# Reworking an Antibody Interface on a Phage Tail Assembly Chaperone

The target is a tail assembly chaperone from an unclassified member of the Caudoviricetes, the tailed phages. The binder is an antibody Fv with a heavy chain (HC) and a light chain (LC), each numbered sequentially from its first residue.

Target sequence: MDDNVTQFRDTNVNRYGQDRPAAIPDFPVQIGDSPVVNVHEPDAGTVMDIEEATTTRAVLQLFFGDDYADIEEHLNSLHPTVLVDLAGDLSRHFKLNATQTRVNRAERRRQQRAR

Starting design: VH: QVQLVQSGAEVKKPGSSVKVSCKASGGSFSKYIVSWVRQAPGQGLEWMGWILPNYDSPNYAQKFQGRVIITADESSNTAYMELNSLKSEDTAVYYCAKQDPGDLGPGDVPLIQTLDIWGQGTMVTVSS VL: DIVLTQTPLSLPVSLGDQASISCRSSQSLQQFFGSSYLHWYLQKPGQSPKLLIYKASKRASGVPDRFSGSGSGTDFTLKISRVEAEDLGVYFCSQGFALGPITFGAGTKLELK

Structure prediction before any mutation:
Amino acid sequence: MDDNVTQFRDTNVNRYGQDRPAAIPDFPVQIGDSPVVNVHEPDAGTVMDIEEATTTRAVLQLFFGDDYADIEEHLNSLHPTVLVDLAGDLSRHFKLNATQTRVNRAERRRQQRAR
Amino acid sequence: QVQLVQSGAEVKKPGSSVKVSCKASGGSFSKYIVSWVRQAPGQGLEWMGWILPNYDSPNYAQKFQGRVIITADESSNTAYMELNSLKSEDTAVYYCAKQDPGDLGPGDVPLIQTLDIWGQGTMVTVSS
Amino acid sequence: DIVLTQTPLSLPVSLGDQASISCRSSQSLQQFFGSSYLHWYLQKPGQSPKLLIYKASKRASGVPDRFSGSGSGTDFTLKISRVEAEDLGVYFCSQGFALGPITFGAGTKLELK
């Protein structure tokens, strides 16, 4: 029994978090000569904040968390399409996307190459 | 509040070109996407393309690829749309439009691509 | 290319009626984190279009609460609970996400019977 002192007055308690799904591996990122930053699987609170974000920077700040400061200046030097692609890659890696993002990614990459 | 003011109406002959201007006043458009949308008389809205003015980075609708040139001049807060090889079916009102700048910082990209601020429209008539 | 199909193309109403306009996308509009980037505009006669709804269900600033949007993925609906005279015009659905292309539906004309 853990250190929880509820004294088993839990006949009406619905318990969550005891069985955890397998962790998704970190997503390592390096931009040019930046430090390598390992982006960790976001918790449910961070996922909800990402869902409400309206800009690419807000999404990236939430994914990188405290490590954002280490890579911010390198991110700021990128073309905006690369920032959108990075946010999309993080979303796919952590399985936060709908099923249809592949077509949009291919189109964005085609547009980027055409420049 | 930012306003978009477009150049005046034009009458053109088939095979010629038109260049429509769109000037922002009351603020800058240079850090935000600027789109061009046209509407033929009695018809719906047709997206032609957009530009990221800070990066001189246009994106064109496939239908207009090769005929449209979208540019921006940051120093004058003005975007331009040039349509070449005009045909009678190019007769339309041409709008510039952009997202409300809201909370966007420099170099940021909105995830929600909406057109909140519209110019007054420029009628282009192509007739022989 | 994404195609947006609106139905009906013309919707005759009396003032005070409820109205419902449908938009179907040829591909899912779900993007980051399950959100659908489907937007609604109203164009009144002689005016530029005005944004009403963004991200399927969120009302733009100053839009009355008689307008509501719903749906996700490929099927979306705009509802007007009590049509007023200033609501008459052409309604367009649109898709737009980040640096992708923008698409419009053909429009639905809301008009008096």

Every structure and every binding outcome below is computed, not measured, so experiments could disagree.

## HC Ser57Ala/LC Ser28Arg

HC Ser57Ala/LC Ser28Arg on the binder: predicted binding is far down vs. the running best, which here is the starting design. HC Ser57, in CDR-H2, only grazes the target's His79, and LC Ser28, in CDR-L1, has no lasting contact. With both changes, the model no longer settles on a reliable placement for the binder. Such slight original contacts do not explain so large a drop, and the pair leaves the blame unassigned. The starting design stays in place.

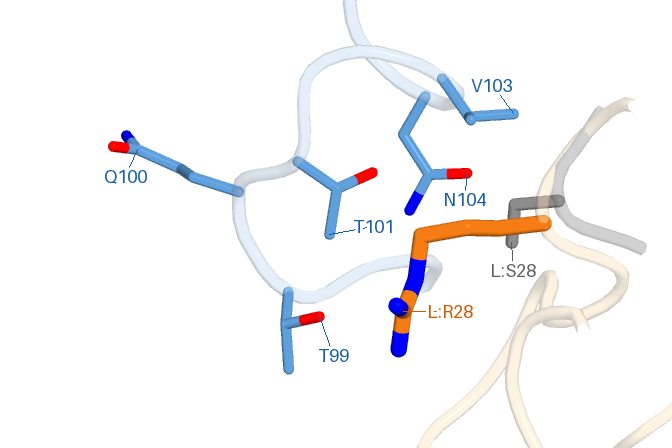
LC Ser28Arg, with the old side chain in gray, the new one in orange and target residues in blue, including Thr99, Gln100 and Asn104. Here and below, any dashes link polar atoms that lie close in one sampled model; the text follows the consensus of the predictions, so the two can differ.

## LC Ser28Arg/LC Phe32Tyr

Given LC Ser28Arg/LC Phe32Tyr, the variant is expected to fall short of the running best in binding the target. LC Phe32, also in CDR-L1, lies against the target's Ala87 and Gly88, while LC Ser28 again starts without a steady partner. The new pair has no dependable modelled position. One plausible reason is that tyrosine brings a polar hydroxyl to a nonpolar contact, though Arg28 may share the fault. Neither change is kept.

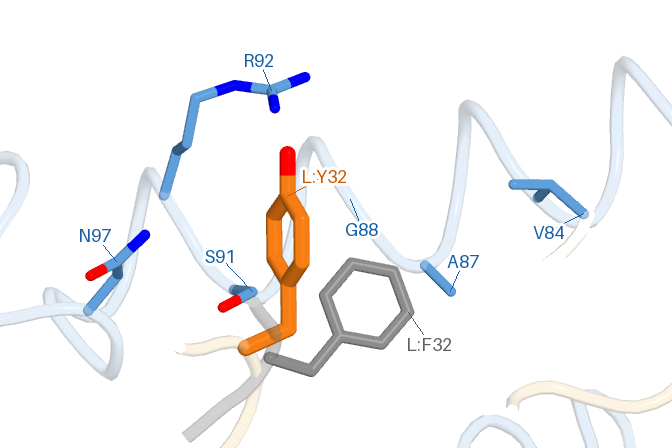
LC Phe32Tyr beside target residues Val84, Ala87, Gly88 and Ser91.

## HC Val109His/LC Gly34Phe

Carrying HC Val109His/LC Gly34Phe, the binder is predicted to bind worse than the running best. HC Val109, in CDR-H3, pairs backbone to backbone with the target's Thr56 and rests on Pro80 and Val84. His109 keeps only light contact with Thr55 and Thr56. LC Phe34 gains a backbone hydrogen bond to Glu51, but the whole pose shifts and HC Asp108 loses a hydrogen bond to the backbone of Thr56. Histidine is more polar than valine, which probably suits the Pro80 and Val84 surface less well. The running best is unchanged.

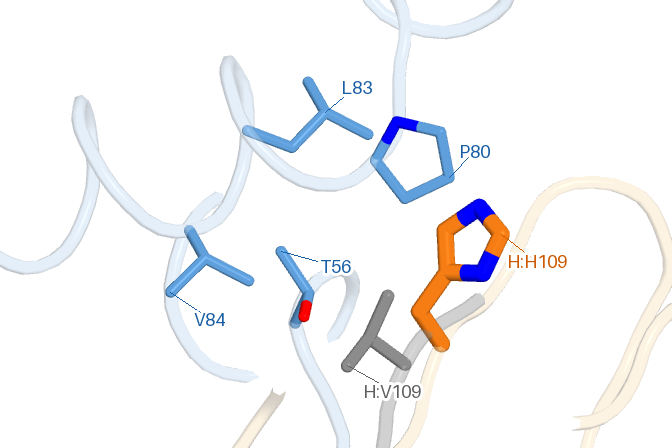
HC Val109His near target residues Thr56, Pro80, Leu83 and Val84.

## HC Leu52Ile/LC Ser28Val

Here is the predicted call for HC Leu52Ile/LC Ser28Val: binding is down. In CDR-H2, the change from Leu52 to Ile52 turns a slight touch on the target's Pro80 into firmer packing. HC Asp108 also gains a salt bridge with Arg57. LC residue 28 has no steady contact as serine or as valine. On contacts alone the variant looks improved, so they do not explain the loss. Both changes are dropped.

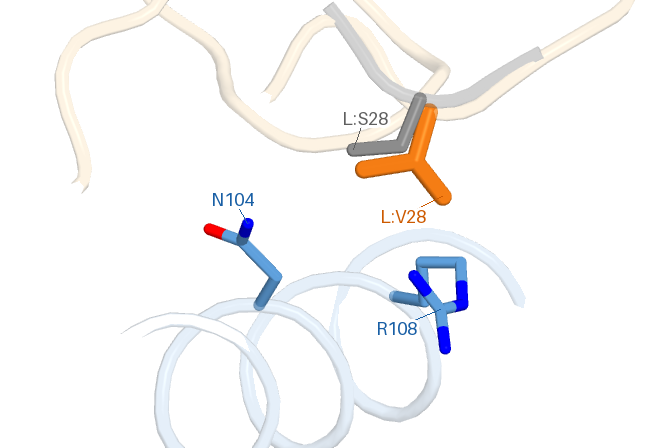
LC Ser28Val, with the old binder laid onto the new pose, near target residues Asn104 and Arg108.

## HC Asp108Glu/LC Ser35Thr

After HC Asp108Glu/LC Ser35Thr, the binder is predicted to bind more loosely. HC Asp108, in CDR-H3, hydrogen-bonds to the target's Thr55 and to the backbone of Thr56 and Arg57. Glu108 forms a salt bridge with Arg57 but gives up those hydrogen bonds. LC residue 35 brushes Glu51 before and after. Elsewhere a few contacts appear, including LC Gln30 to Thr99, while HC Leu104, HC Ile112 and LC Phe33 each lose one. Glutamate has the same charge but a longer side chain, which may not fit this network. The running best stands.

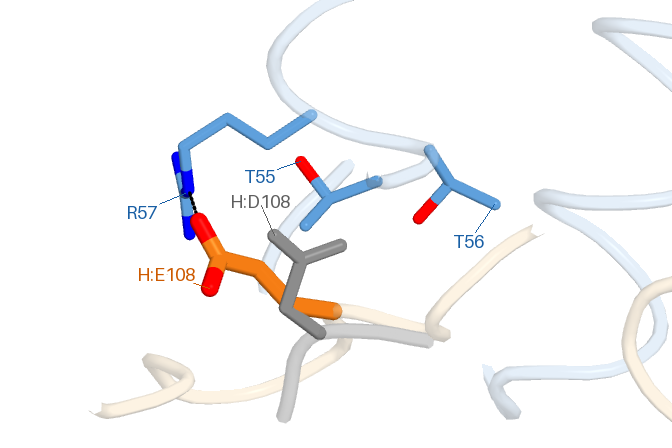
HC Asp108Glu with target residues Thr55, Thr56 and Arg57.

## HC Ser57Leu/LC Gln31Glu

HC Ser57Leu/LC Gln31Glu on the binder: predicted binding is about flat vs. the running best. HC Leu57 still only skims the target's His79, and LC Glu31, in CDR-L1, touches Asn97 as lightly as Gln31 did. HC Asp108 gains a hydrogen bond to Thr56, and HC Leu111 now packs against Thr56 too. These additions bring no clear predicted benefit. The variant is not carried forward.

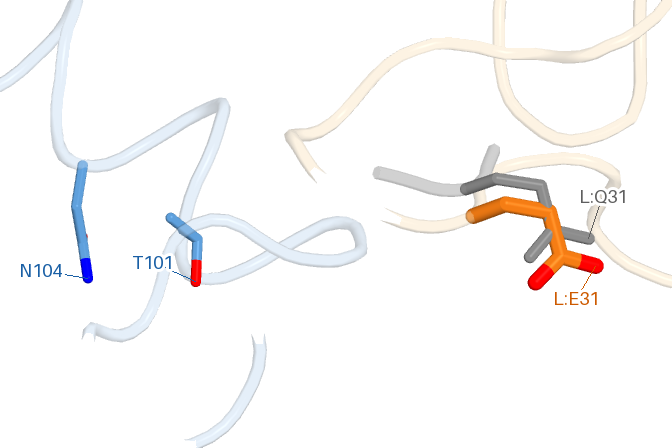
LC Gln31Glu near target residues Thr101 and Asn104.

## HC Ser57Leu/HC Asp100Asn

Given HC Ser57Leu/HC Asp100Asn, the variant is expected to surpass the running best in binding the target. HC Leu57 now reaches toward the target's Pro80 as well as His79, and HC Asp108 gains a hydrogen bond to Thr56. HC residue 100, in CDR-H3, has no steady contact as aspartate or as asparagine. Leucine's larger nonpolar side chain plausibly suits Pro80 better than serine does. Yet Leu57 came out level when paired with LC Glu31, so the gain cannot be credited to it alone. Both changes are kept, and this variant becomes the running best.

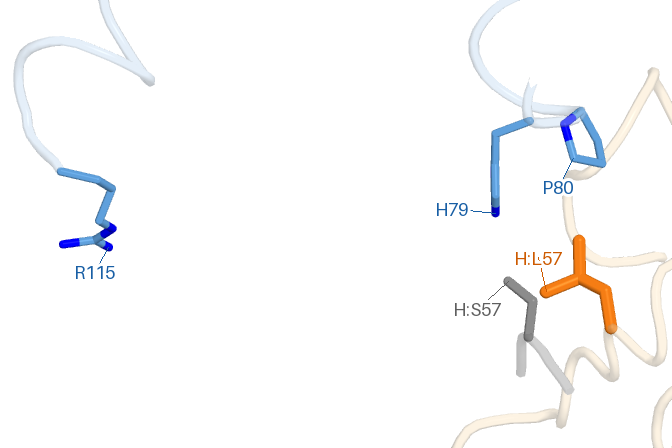
HC Ser57Leu near target residues His79, Pro80 and Arg115.

## HC Gly105Ala/LC Leu99Gln

Carrying HC Gly105Ala/LC Leu99Gln, the binder is predicted to bind far worse than the running best. HC Gly105, in CDR-H3, sits lightly by the target's Arg57. LC Leu99, in CDR-L3, packs against Pro80, Thr81 and Val84. With both replaced, no modelled placement can be trusted. Glutamine's polar side chain is probably a poor substitute for leucine at this largely nonpolar contact, but the added bulk at HC 105 could also contribute. Both positions revert.

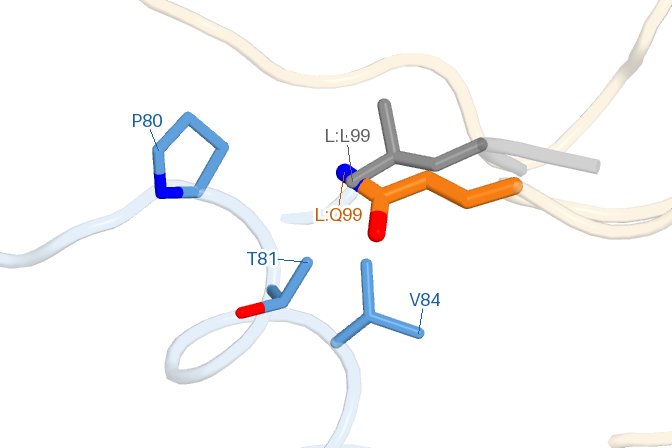
LC Leu99Gln with target residues Pro80, Thr81 and Val84.

## HC Leu111Phe/LC Ser35Pro

Here is the predicted call for HC Leu111Phe/LC Ser35Pro: binding is down. HC Leu111, in CDR-H3, pairs through its backbone with the target's Thr54 and packs on Thr54, Thr55 and Thr56. Phe111 keeps all of that and adds Val59. On the light chain, Phe32 loses its packing on Val84, and Phe33 loses a backbone hydrogen bond to Ser91 and its packing on Leu96. The larger ring at HC 111 may disturb its surroundings, though LC Pro35 could be the cause instead. The running best keeps its place.

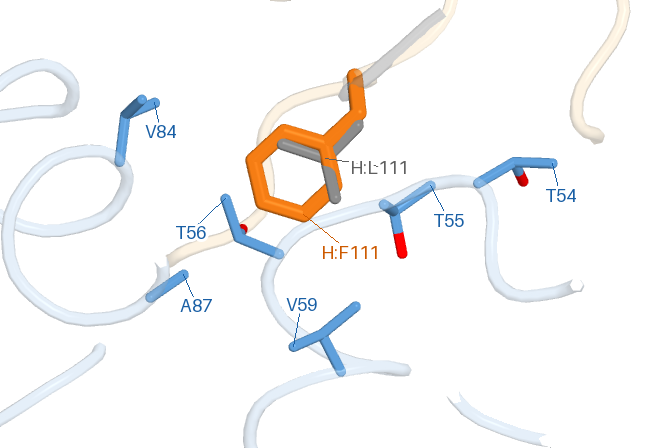
HC Leu111Phe with target residues Thr54, Thr55, Thr56 and Val59.

## HC Leu111Pro/LC Phe32Lys

After HC Leu111Pro/LC Phe32Lys, the binder is predicted to bind far more loosely. Proline replaces the HC leucine that packs along the target's Thr54, Thr55 and Thr56. Lysine replaces the LC phenylalanine that rests on Val84, Ala87 and Gly88. The model finds no convincing pose for the pair. A positive charge is likely unwelcome at LC 32's nonpolar contact, but the two changes cannot be separated. Neither goes forward.

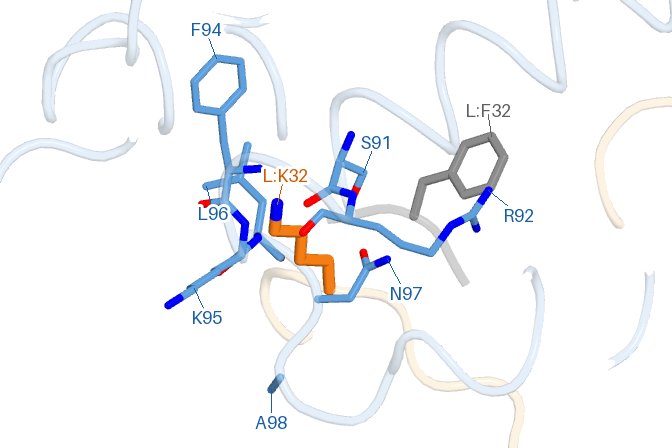
LC Phe32Lys, with the variant laid onto the earlier design's pose, near target residues Ser91, Arg92, Leu96 and Asn97.

## HC Phe29Ile/HC Ile33Lys

HC Phe29Ile/HC Ile33Lys on the binder: predicted binding is up vs. the running best. Both positions lie in CDR-H1, and neither has a steady target contact before or after. HC Asp108 even loses its hydrogen bonds to Thr56, by side chain and by backbone, while keeping those to Thr55 and to the backbone of Arg57. The contacts therefore do not explain the gain, nor do they show which change matters. Both are kept, and together with HC Leu57 and HC Asn100 they define the new running best.

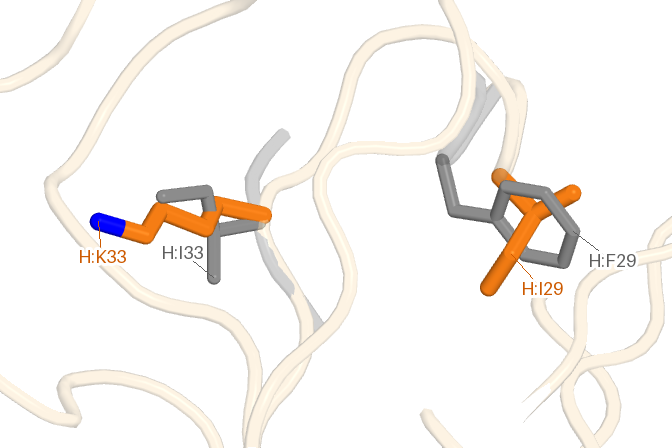
HC Phe29Ile and HC Ile33Lys, with no target residue close enough to be drawn.

## HC Gly105Tyr/HC Gly107Asp

Given HC Gly105Tyr/HC Gly107Asp, the variant is expected to fall far short of the running best in binding the target. Both glycines lie in CDR-H3, close to the target's Arg57. Tyr105 packs on Arg57 and Gln61 and hydrogen-bonds to Gln61, while Asp107 forms a salt bridge with Arg57. In exchange, HC Leu57 loses Pro80, and HC Pro106 loses its backbone hydrogen bond to Arg57 and its packing on Asn76. The bulkier side chains probably crowd a place that suits glycine, outweighing the new contacts. Both glycines return.

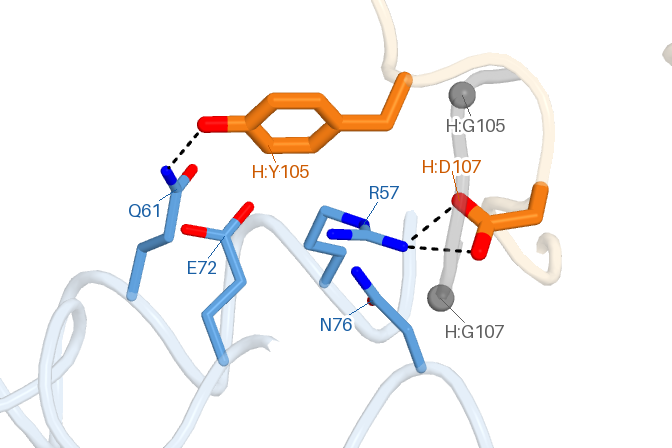
HC Gly105Tyr and HC Gly107Asp, with the old binder laid onto the new pose, near target residues Arg57, Gln61, Glu72 and Asn76.

## HC Asp108Ile/LC Lys58Phe

Carrying HC Asp108Ile/LC Lys58Phe, the binder is predicted to bind worse than the running best. HC Ile108 still packs on the target's Thr55 and Arg57 but loses aspartate's hydrogen bonds to Thr55 and to the backbone of Arg57. LC Lys58, in CDR-L2, holds a salt bridge with Glu52, and Phe58 has no steady contact in its place. Both new side chains are uncharged and nonpolar, so neither can replace the polar contact it removes. The loss may come from either or both. The running best is unchanged.

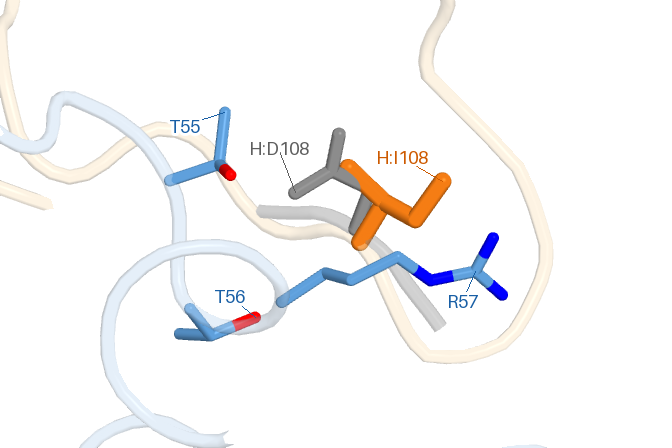
HC Asp108Ile, with the old binder laid onto the new pose, near target residues Thr55, Thr56 and Arg57.

## HC Asp108His/HC Ile112Tyr

Here is the predicted call for HC Asp108His/HC Ile112Tyr: binding is far down. HC Asp108 bonds to the target's Thr55 and to the backbone of Arg57, and HC Ile112, also in CDR-H3, packs on Thr54. The altered loop has no pose the model can support. Histidine lacks aspartate's negative charge beside Arg57, a likely handicap, but the larger, more polar Tyr112 may matter as well. Both changes are set aside.

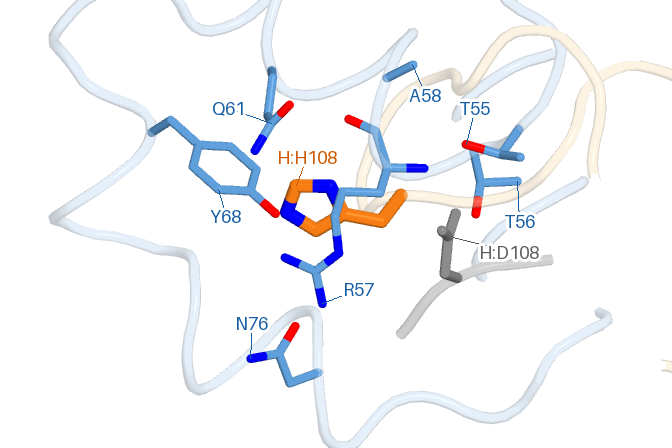
HC Asp108His, with the variant laid onto the earlier design's pose, near target residues Thr55, Thr56, Arg57 and Gln61.

## LC Phe32Met/LC Leu99Pro

After LC Phe32Met/LC Leu99Pro, the binder is expected to bind far more loosely. LC Phe32 covers the target's Val84, Ala87 and Gly88, and LC Leu99 covers Pro80, Thr81 and Val84, so both changes fall on neighboring contacts. No credible placement emerges. Methionine and proline are still nonpolar, which suggests that side-chain shape matters here as well as polarity. Which change does more harm remains open. The original residues stay.

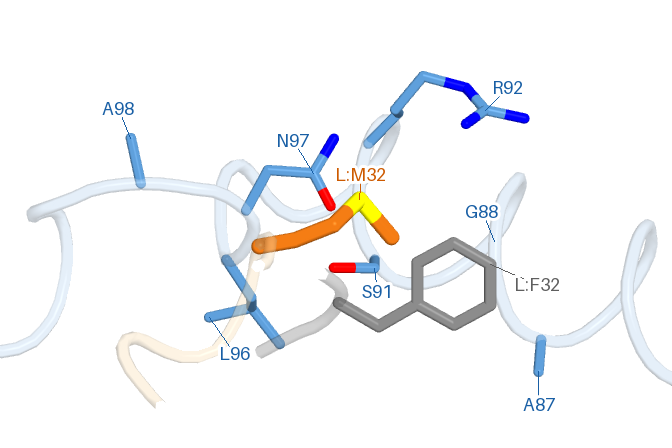
LC Phe32Met, with the variant laid onto the earlier design's pose, near target residues Ala87, Gly88, Ser91 and Leu96.

## HC Tyr55Leu/HC Gly107Asp

HC Tyr55Leu/HC Gly107Asp on the binder: predicted binding is far down vs. the running best. HC Tyr55, in CDR-H2, packs on the target's Pro80. HC Gly107 lies close to Thr56, Arg57, Leu75, Asn76 and Leu83. Once both change, the modelled pose is no longer dependable. Leucine lacks tyrosine's aromatic ring for Pro80, and Asp107 again adds bulk in a close space, so either may contribute. The running best is retained.

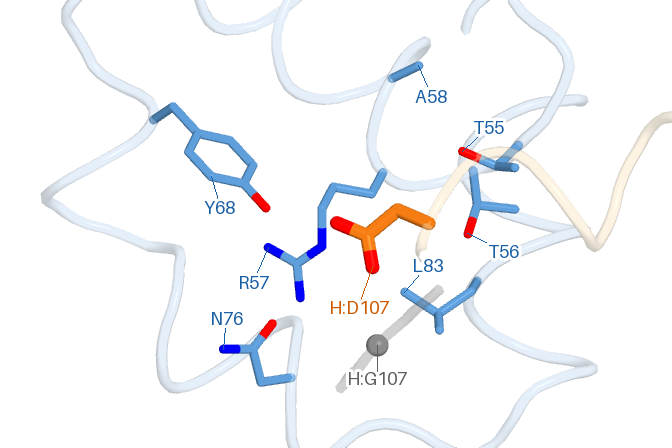
HC Gly107Asp, with the variant laid onto the earlier design's pose, near target residues Thr56, Arg57, Asn76 and Leu83.

## The overall best

The overall best design carries HC Phe29Ile, HC Ile33Lys, HC Ser57Leu and HC Asp100Asn. It is predicted to bind far better than the starting design, with a confident modelled interface.

Final design: VH: QVQLVQSGAEVKKPGSSVKVSCKASGGSISKYKVSWVRQAPGQGLEWMGWILPNYDLPNYAQKFQGRVIITADESSNTAYMELNSLKSEDTAVYYCAKQNPGDLGPGDVPLIQTLDIWGQGTMVTVSS VL: DIVLTQTPLSLPVSLGDQASISCRSSQSLQQFFGSSYLHWYLQKPGQSPKLLIYKASKRASGVPDRFSGSGSGTDFTLKISRVEAEDLGVYFCSQGFALGPITFGAGTKLELK

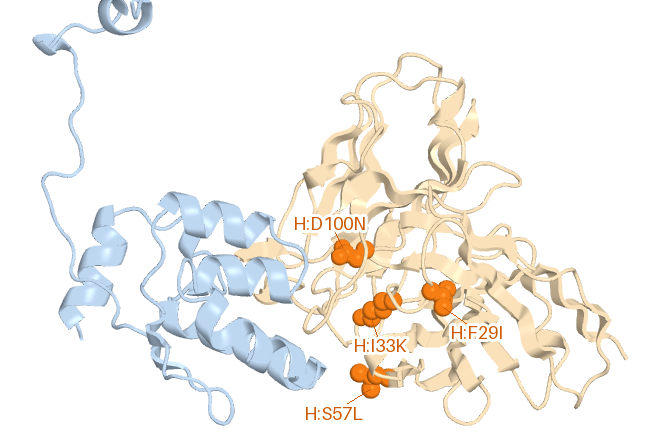
The whole final complex, with the target in pale blue, the binder in pale orange and the side chains that differ from the start as orange spheres.

## What this target wants from a binder

The predictions favor a CDR-H3 that runs along target residues Thr54 to Arg57. HC Val109 and HC Leu111 supply nonpolar side chains and backbone pairing, and every variant that replaces either one is predicted to fall short. HC 108 favors aspartate: glutamate, isoleucine and histidine all lose in the predictions, though each arrives with a second change. HC Gly105 and HC Gly107 are best left small, since every bulkier replacement tried there is predicted to be far worse, even when it adds contacts.

Around the target's Pro80, Val84, Ala87 and Gly88, the predictions favor nonpolar side chains of the right shape. LC Phe32 and LC Leu99 fill this role, and no substitute for either holds up in the model. HC Tyr55 and HC Leu57 add packing on Pro80, though the value of Leu57 alone is unproven. At the other edge, LC Lys58 pairs with the target's Glu52, so a positive charge is the sensible choice there. LC Phe33 and LC Lys55 also make contacts, but neither is ever changed, so their importance is untested.

Changes away from the contacts can matter too, as the CDR-H1 pair suggests, for reasons the modelled contacts do not reveal. What the predictions advise against is polar or charged groups at LC 32 and LC 99, bulk at the CDR-H3 glycines, and trusting a new contact without asking what it displaces.